# Mutating a minibinder against the putative Nudix hydrolase YeaB

Target, YeaB from Pseudomonadota (possibly one domain of it): MIPGLNAHDRGIPLDLFRYSSALRTVLEKHLEPFEPRVIAAGGRRAAAVCLTVCRDGDKPAIIVTRRSATLRAHSRQWALPGGRRDQGESAIEGALRELHEEVGLFAGGDAVLGVLDDYATRSGYVITPVVVWGDCDWRDLTPNPAEVDFLRPFPFRELARPDSPVLQRIAESDGEVLSMNFHDDVIYSPTGAMLYQFREVALFGRHTRVAHFEQPLFAWR

Starting binder, 64 residues: MITIRDILRSRKFRRAFLRVMLTREGRDYYRRYRDAIRRGDSDRSEADEALLEAIRLTRRAYRQ

Co-folded model of the target and the binder:
Amino acid sequence: MIPGLNAHDRGIPLDLFRYSSALRTVLEKHLEPFEPRVIAAGGRRAAAVCLTVCRDGDKPAIIVTRRSATLRAHSRQWALPGGRRDQGESAIEGALRELHEEVGLFAGGDAVLGVLDDYATRSGYVITPVVVWGDCDWRDLTPNPAEVDFLRPFPFRELARPDSPVLQRIAESDGEVLSMNFHDDVIYSPTGAMLYQFREVALFGRHTRVAHFEQPLFAWR
Amino acid sequence: MITIRDILRSRKFRRAFLRVMLTREGRDYYRRYRDAIRRGDSDRSEADEALLEAIRLTRRAYRQ
Repeated sequence: MIPGLNAHDRGIPLDLFRYSSALRTVLEKHLEPFEPRVIAAGGRRAAAVCLTVCRDGDKPAIIVTRRSATLRAHSRQWALPGGRRDQGESAIEGALRELHEEVGLFAGGDAVLGVLDDYATRSGYVITPVVVWGDCDWRDLTPNPAEVDFLRPFPFRELARPDSPVLQRIAESDGEVLSMNFHDDVIYSPTGAMLYQFREVALFGRHTRVAHFEQPLFAWR
Repeated sequence: MITIRDILRSRKFRRAFLRVMLTREGRDYYRRYRDAIRRGDSDRSEADEALLEAIRLTRRAYRQ
């Protein structure tokens, strides 16, 4: 039994690790009562990203991206589809626009399951994460080589690893840097923190906050 | 009729949205969204909150 699940197993078994309409319904039920925290931009740039639930065969996953531009500073940096919001655009609209531009997924409002907490980055952004039901196999996506190098599925089972999250202190801050294990790799905050909140809120139905977690030094610039 | 491009791409969802616009609640959410966008409010929480509630109301109508 995964923590945060309720008595739904009395009639129909719930499997958070199988891609189904029942899974979508659980995510909707967990996200609906969650009250996203807002951070005023205050001169920072507003951005939106997508936590996009696709399938890998019959298994659900969040889509993560790799961008070659980050390799010059640090290898193996992972991100979520997304970017800076255009003038006159809500975060939901910006996230859906960027999702289409970066990975070829044309999602409308029916795909939007909810919004998670704003996250202020050391690099001068306020990011709004939008949860999207992708309704496709991740292999059907079309990564835009001008925006991303490639995609990978982050399986829900991998998100639920008992050895994630990892919290570490760094000499430059009193806060703890949160990261998520991803197979033999590590995904650092901000992306790591947003994936962690997705796990806690959307999968487990907890009202966990993440804005207080620190970012690794390479993300400060 | 104002088309919210990212919201109304599905034909079935668009039809449910039009039904929602016949209700006071639906019109109120849409008005709040539109007014927040027009203000250019960088604290976009009003626009996203209203939009998300309109989506949820439309989804309930669609599934009926």

The site combined acidic helix residues of the target (E28, E32, E93, D110), a strand running from L113 to V115, and loops around G88 and F106. The binder began with most of its contacts on helix 4 and a few on its other three helices. Every structure and every effect of a mutation described here came from computational prediction, not from measurement.

Each mutation was made in the current lead, meaning the best binder so far, and judged against it.

## Helices 4 and 1 in the starting interface

Trial 1 changed L to S at position 52, where the helix 4 leucine rested against target G114. This was predicted to weaken binding greatly, and the variant could not be placed reliably on the target. Glycine leaves a strand's backbone exposed, and a small, polar serine was probably a poor cover for it.

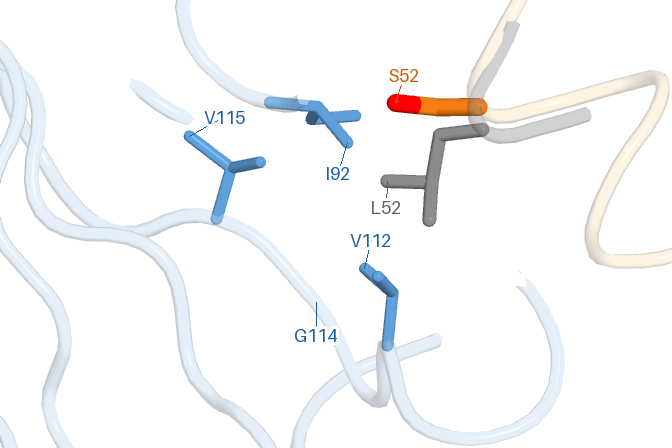
L to S at position 52 near target I92, V112, G114 and V115, with the old side chain gray, the new one orange and target residues blue. Dashes in these pictures mark polar contacts in a single prediction; the text goes by what most predictions agree on, which may be fewer bonds.

Trial 2 changed R to V at position 9, in helix 1, where arginine lay against target F106. Predicted binding was essentially unchanged, and the mutation was not kept. Valine also reached F106, apparently supplying what arginine's hydrocarbon stem had offered in this design.

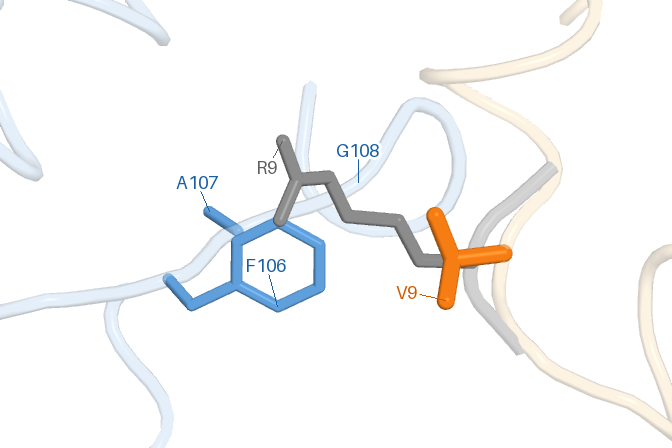
R to V at position 9, with target F106, A107 and G108.

Trial 3 changed I to N at position 4, a helix 1 residue with no consistent target contact. Binding was predicted to weaken sharply, and no dependable binding arrangement emerged. The contacts did not explain this, though asparagine may have destabilized the helix or its packing within the binder.

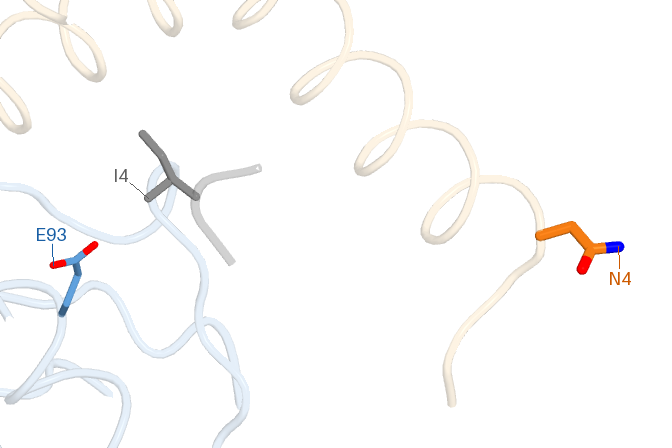
I to N at position 4, with target E93.

Trial 4 changed E to A at position 49, in helix 4, which also lacked a regular partner on the target. Predicted binding held level, and the current lead stayed. Alanine made no lasting contact either, suggesting that the interface had little use for this side chain.

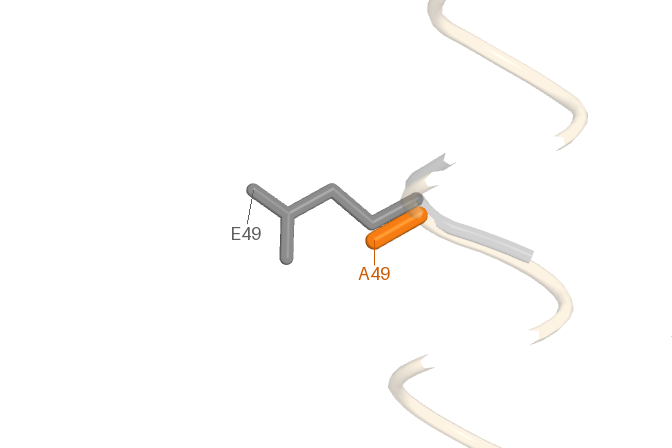
E to A at position 49, with no target residue near enough to draw.

Trial 5 changed S to V at position 45, where the helix 4 serine touched target V38. The mutation was predicted to weaken binding substantially. Valine still met V38, but binder D48 lost its packing against target I92, while binder I2 reached target L96 and R97 and binder I7 reached target E93. The branched side chain may have tilted the binder out of its seat.

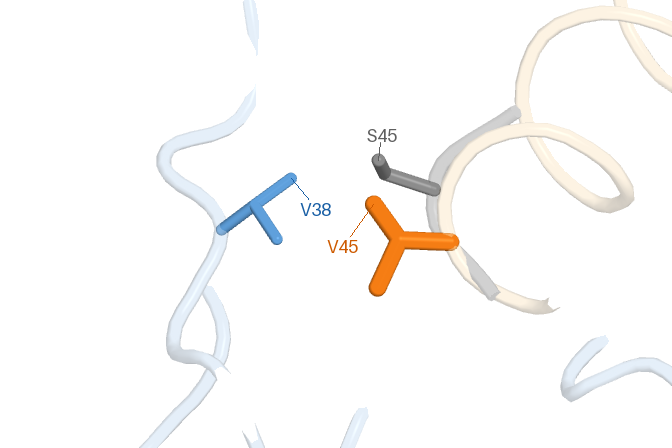
S to V at position 45, with target V38.

## Helix 4 at the acidic patch

Trial 6 changed R to K at position 60, whose arginine formed a salt bridge with target E32. There was little predicted effect on binding, and arginine was retained. Lysine only grazed E32, so that bridge probably contributed little, at least while the positive charge remained.

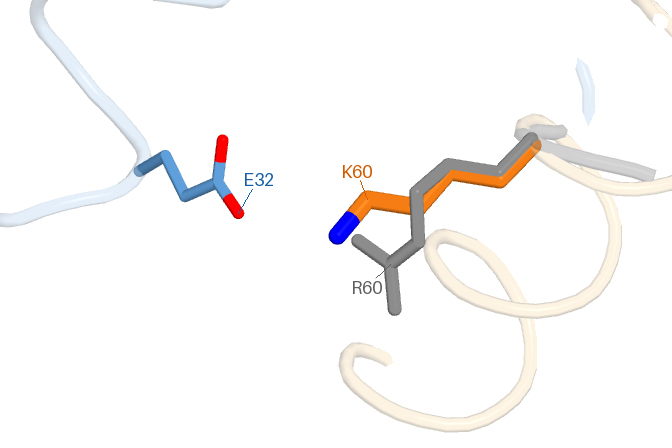
R to K at position 60, with target E32.

Trial 7 changed R to V at position 59. Although close to the like charge of target R24, this arginine formed salt bridges with target E28 and D110 and hydrogen bonds to the backbone of D110 and V112. The change was predicted to weaken binding severely, leaving no convincing complex. Valine has neither the charge nor the side-chain donors for that network, which likely explained the loss.

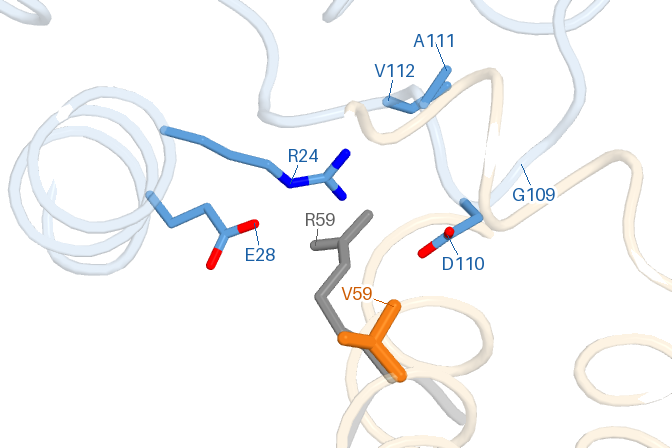
R to V at position 59, with target R24, E28, D110 and V112.

## The binder's N-terminal end and the target strand

Trial 8 changed I to Y at position 2, a loop residue without a stable target contact. This was predicted to strengthen binding greatly, and the variant became the current lead. Tyrosine lay against target E93, L96, R97 and F106, and its backbone hydrogen-bonded to target E89. Binder M1 also gained contact with target G88 and E89, and binder I7 with target E93. The broad ring probably anchored this end of the binder on a partly nonpolar surface.

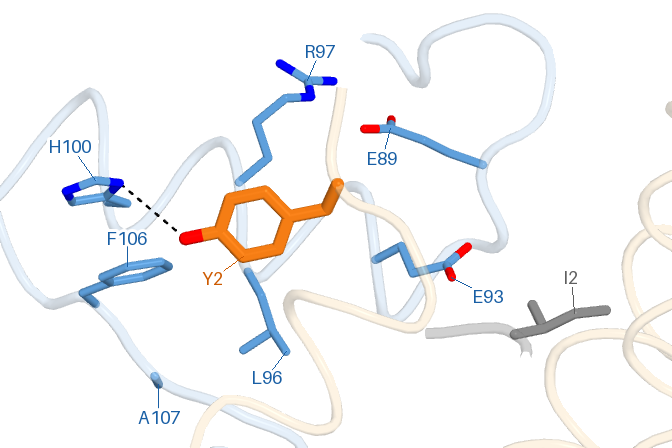
I to Y at position 2, with target E89, E93, L96, R97 and F106.

Trial 9 repeated R to V at position 9. In the current lead, arginine touched target F106 and G108 and hydrogen-bonded to the F106 backbone. Binding was predicted to weaken. Valine kept only the F106 packing, and binder M1 and Y2 let go of target E89, although binder L51 reached target E93. Arginine seemingly mattered more now that it had a hydrogen bond to lose.

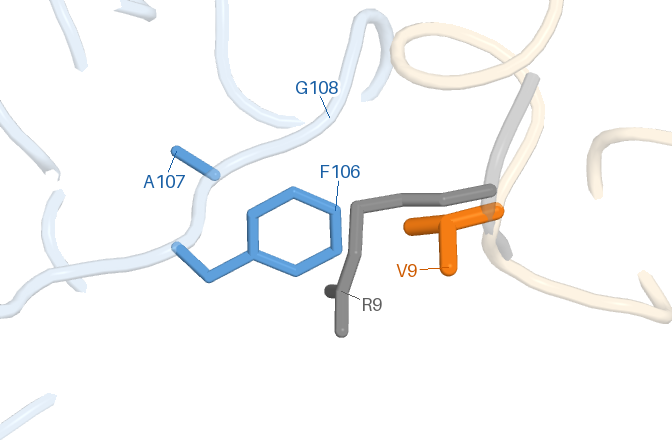
R to V at position 9, beside target F106, A107 and G108.

Trial 10 changed L to R at position 52, replacing the leucine over target G114. This was predicted to weaken binding drastically, and the binder's placement became uncertain. Together with the serine result, it suggested that the strand called for a nonpolar partner of about leucine's size.

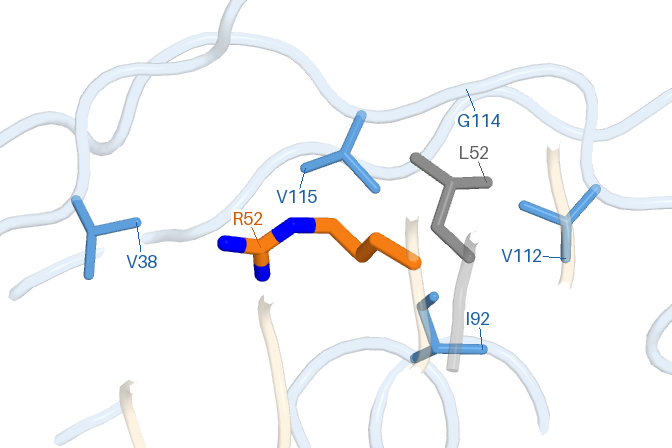
L to R at position 52, with target V38, I92, V112, G114 and V115.

Trial 11 changed I to Y at position 7, where the helix 1 isoleucine touched target E93 and shared a backbone-to-backbone hydrogen bond with target G109. The mutation was predicted to weaken binding. Tyrosine preserved that bond but leaned on G109 instead of E93. Binder M1 and Y2 lost target E89, while Y2 gained a hydrogen bond to the target A107 backbone and binder I55 met target V112. The ring was perhaps too bulky for isoleucine's place.

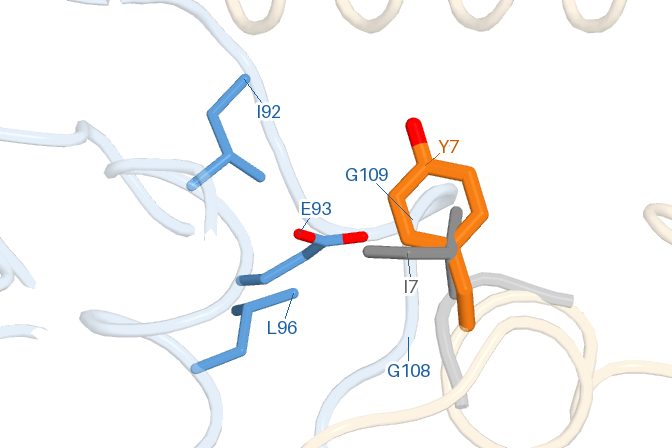
I to Y at position 7, with target I92, E93, L96 and G109.

Trial 12 changed R to D at position 9, reversing the charge beside target F106 and G108. Binding was predicted to weaken. Aspartate made no persistent contact, and the binder's first two residues lost their links to target G88 and E89. Binder K12 gained a salt bridge with target D110, and binder I7 gained packing with target L96 and G109, evidently without compensating. Like valine, aspartate could not donate arginine's hydrogen bond, a plausible shared cause.

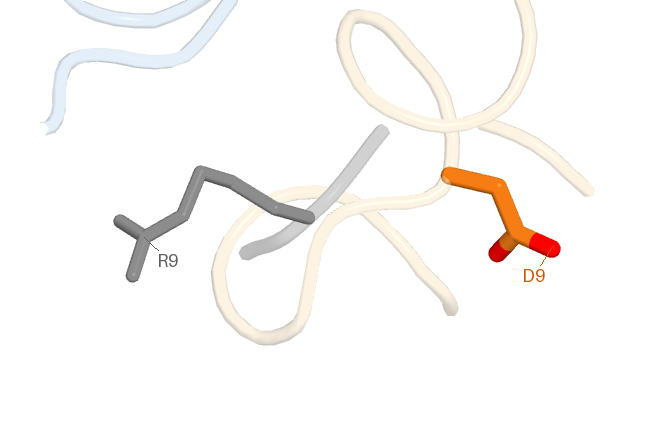
R to D at position 9, with no target residue close enough to show.

## Around the target's I92 and D110 helices

Trial 13 changed D to H at position 48. The helix 4 aspartate nestled against target S90, A91 and I92, hydrogen-bonding to the backbone of the latter two. The mutation was predicted to weaken binding greatly, and no trustworthy docked structure resulted. The carboxylate probably capped the free backbone NH groups at the start of the target helix, a role poorly suited to the larger, mostly neutral histidine.

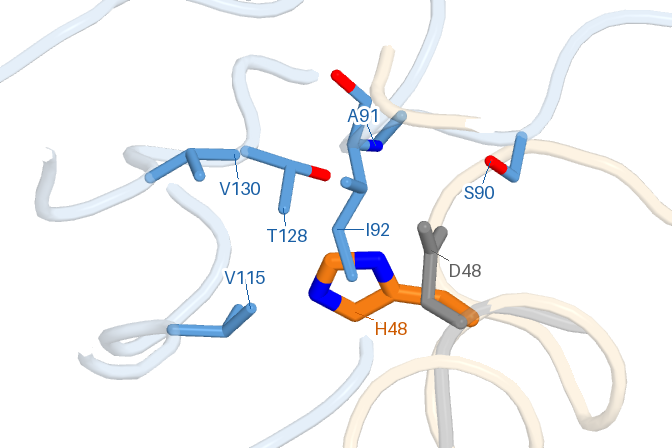
D to H at position 48, with target S90, A91 and I92.

Trial 14 changed Y to K at position 33, where the helix 3 tyrosine both touched and hydrogen-bonded to target E93. Binding was predicted to weaken markedly, with no well-defined position for the binder. Although lysine can pair with glutamate, its flexible chain apparently could not replace a rigid ring and a well-placed hydroxyl.

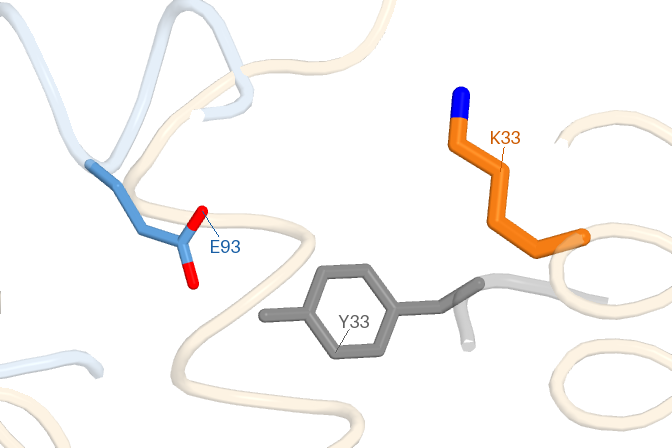
Y to K at position 33, with target E93.

Trial 15 changed F to L at position 13, in helix 2, where the ring covered target G109 and D110. This was predicted to weaken binding by a wide margin. Leucine reached only D110, binder M1 lost target G88, and binder Y2 lost target E89 and E93. The larger, flat ring may have both covered the glycine and braced the binder's N-terminal segment.

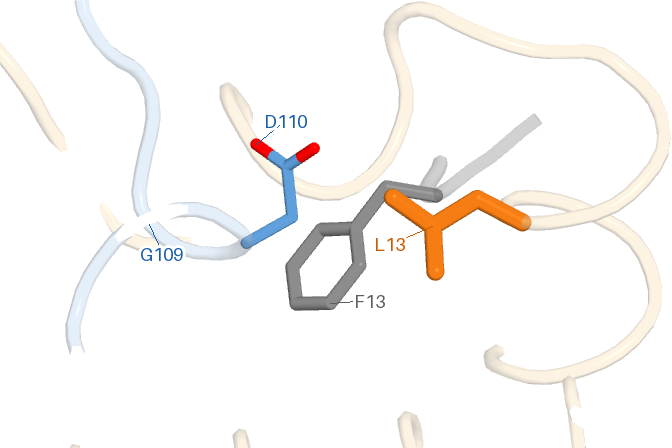
F to L at position 13, with target G109 and D110.

## Helix 1 along target E93 and the F106 loop

Trial 16 changed I to F at position 4, where isoleucine now just brushed target E93. The mutation was predicted to strengthen binding and was carried forward alongside Y2. The F4 backbone hydrogen-bonded to E93, binder I7 settled against target G109, and binder I55 met target V112. The links from binder M1 and Y2 to target G88 and E89 disappeared, so they were apparently dispensable. Given the asparagine result, a large hydrophobic residue here may have helped to position helix 1.

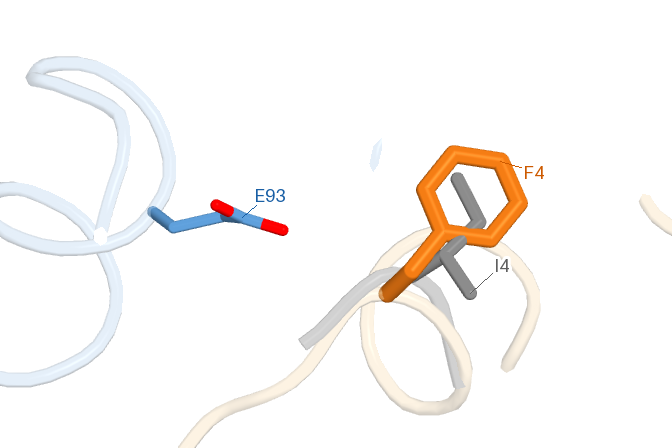
I to F at position 4, with target E93.

Trial 17 tested R to V at position 9 in this new lead, where arginine still touched target F106 and G108 and bonded to the F106 backbone. Binding was predicted to weaken. Valine touched both residues but lacked the hydrogen bond, again the likely cost. Binder D6 also lost target F106 and binder I7 lost target E93, while binder M1 regained target G88 and E89.

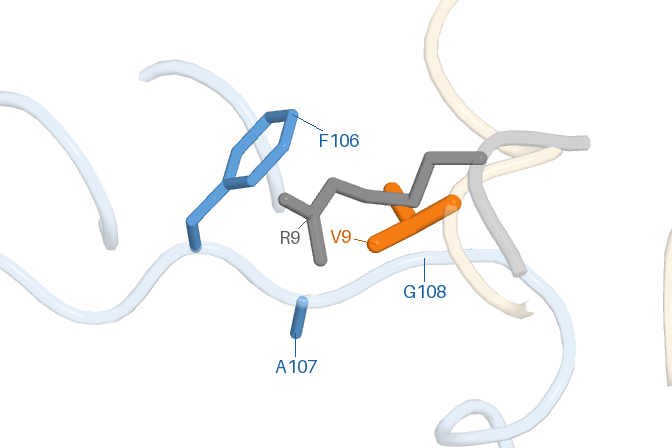
R to V at position 9, near target F106, A107 and G108.

Trial 18 changed I to L at position 7, where isoleucine contacted target E93 and G109 and shared a backbone hydrogen bond with G109. Predicted binding stayed about the same, so isoleucine remained. Leucine reproduced those contacts, although binder F4 lost its hydrogen bond to target E93. A similarly sized aliphatic residue seemed to fit where tyrosine had not.

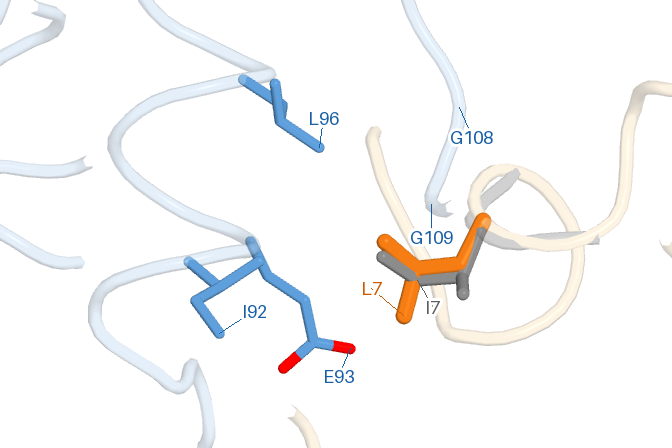
I to L at position 7, with target I92, E93, L96 and G109.

## The whole interface

The best design came from trial 16. It carried I to Y at position 2 and I to F at position 4, and was predicted to bind far more strongly than the starting binder, with a confidently modelled interface.

Final binder: MYTFRDILRSRKFRRAFLRVMLTREGRDYYRRYRDAIRRGDSDRSEADEALLEAIRLTRRAYRQ

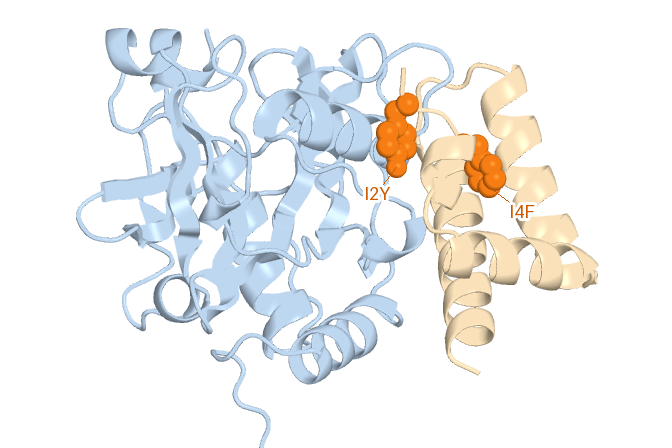
The final complex, with the target pale blue, the binder pale orange and the changed side chains, Y2 and F4, as orange spheres.

On helix 4, the predictions favored a small serine at binder position 45, aspartate at 48 against the backbone of target A91 and I92, nonpolar leucine at 52 over the target strand, and arginine at 59 between target E28 and the backbone of D110 and V112. Positions 49 and 60 tolerated the substitutions tried.

Elsewhere, they favored aromatic residues: tyrosine at binder position 2 against target L96, R97 and F106, phenylalanine at 4, phenylalanine at 13 over target G109 and D110, and tyrosine at 33 facing target E93. Position 7 suited isoleucine or leucine, and position 9 preferred arginine once Y2 was present.

The predictions argued against polar residues at binder positions 4 and 52, added bulk at 7, 45 and 48, removing the rings at 13 and 33, and replacing arginine at 59 with a short nonpolar side chain.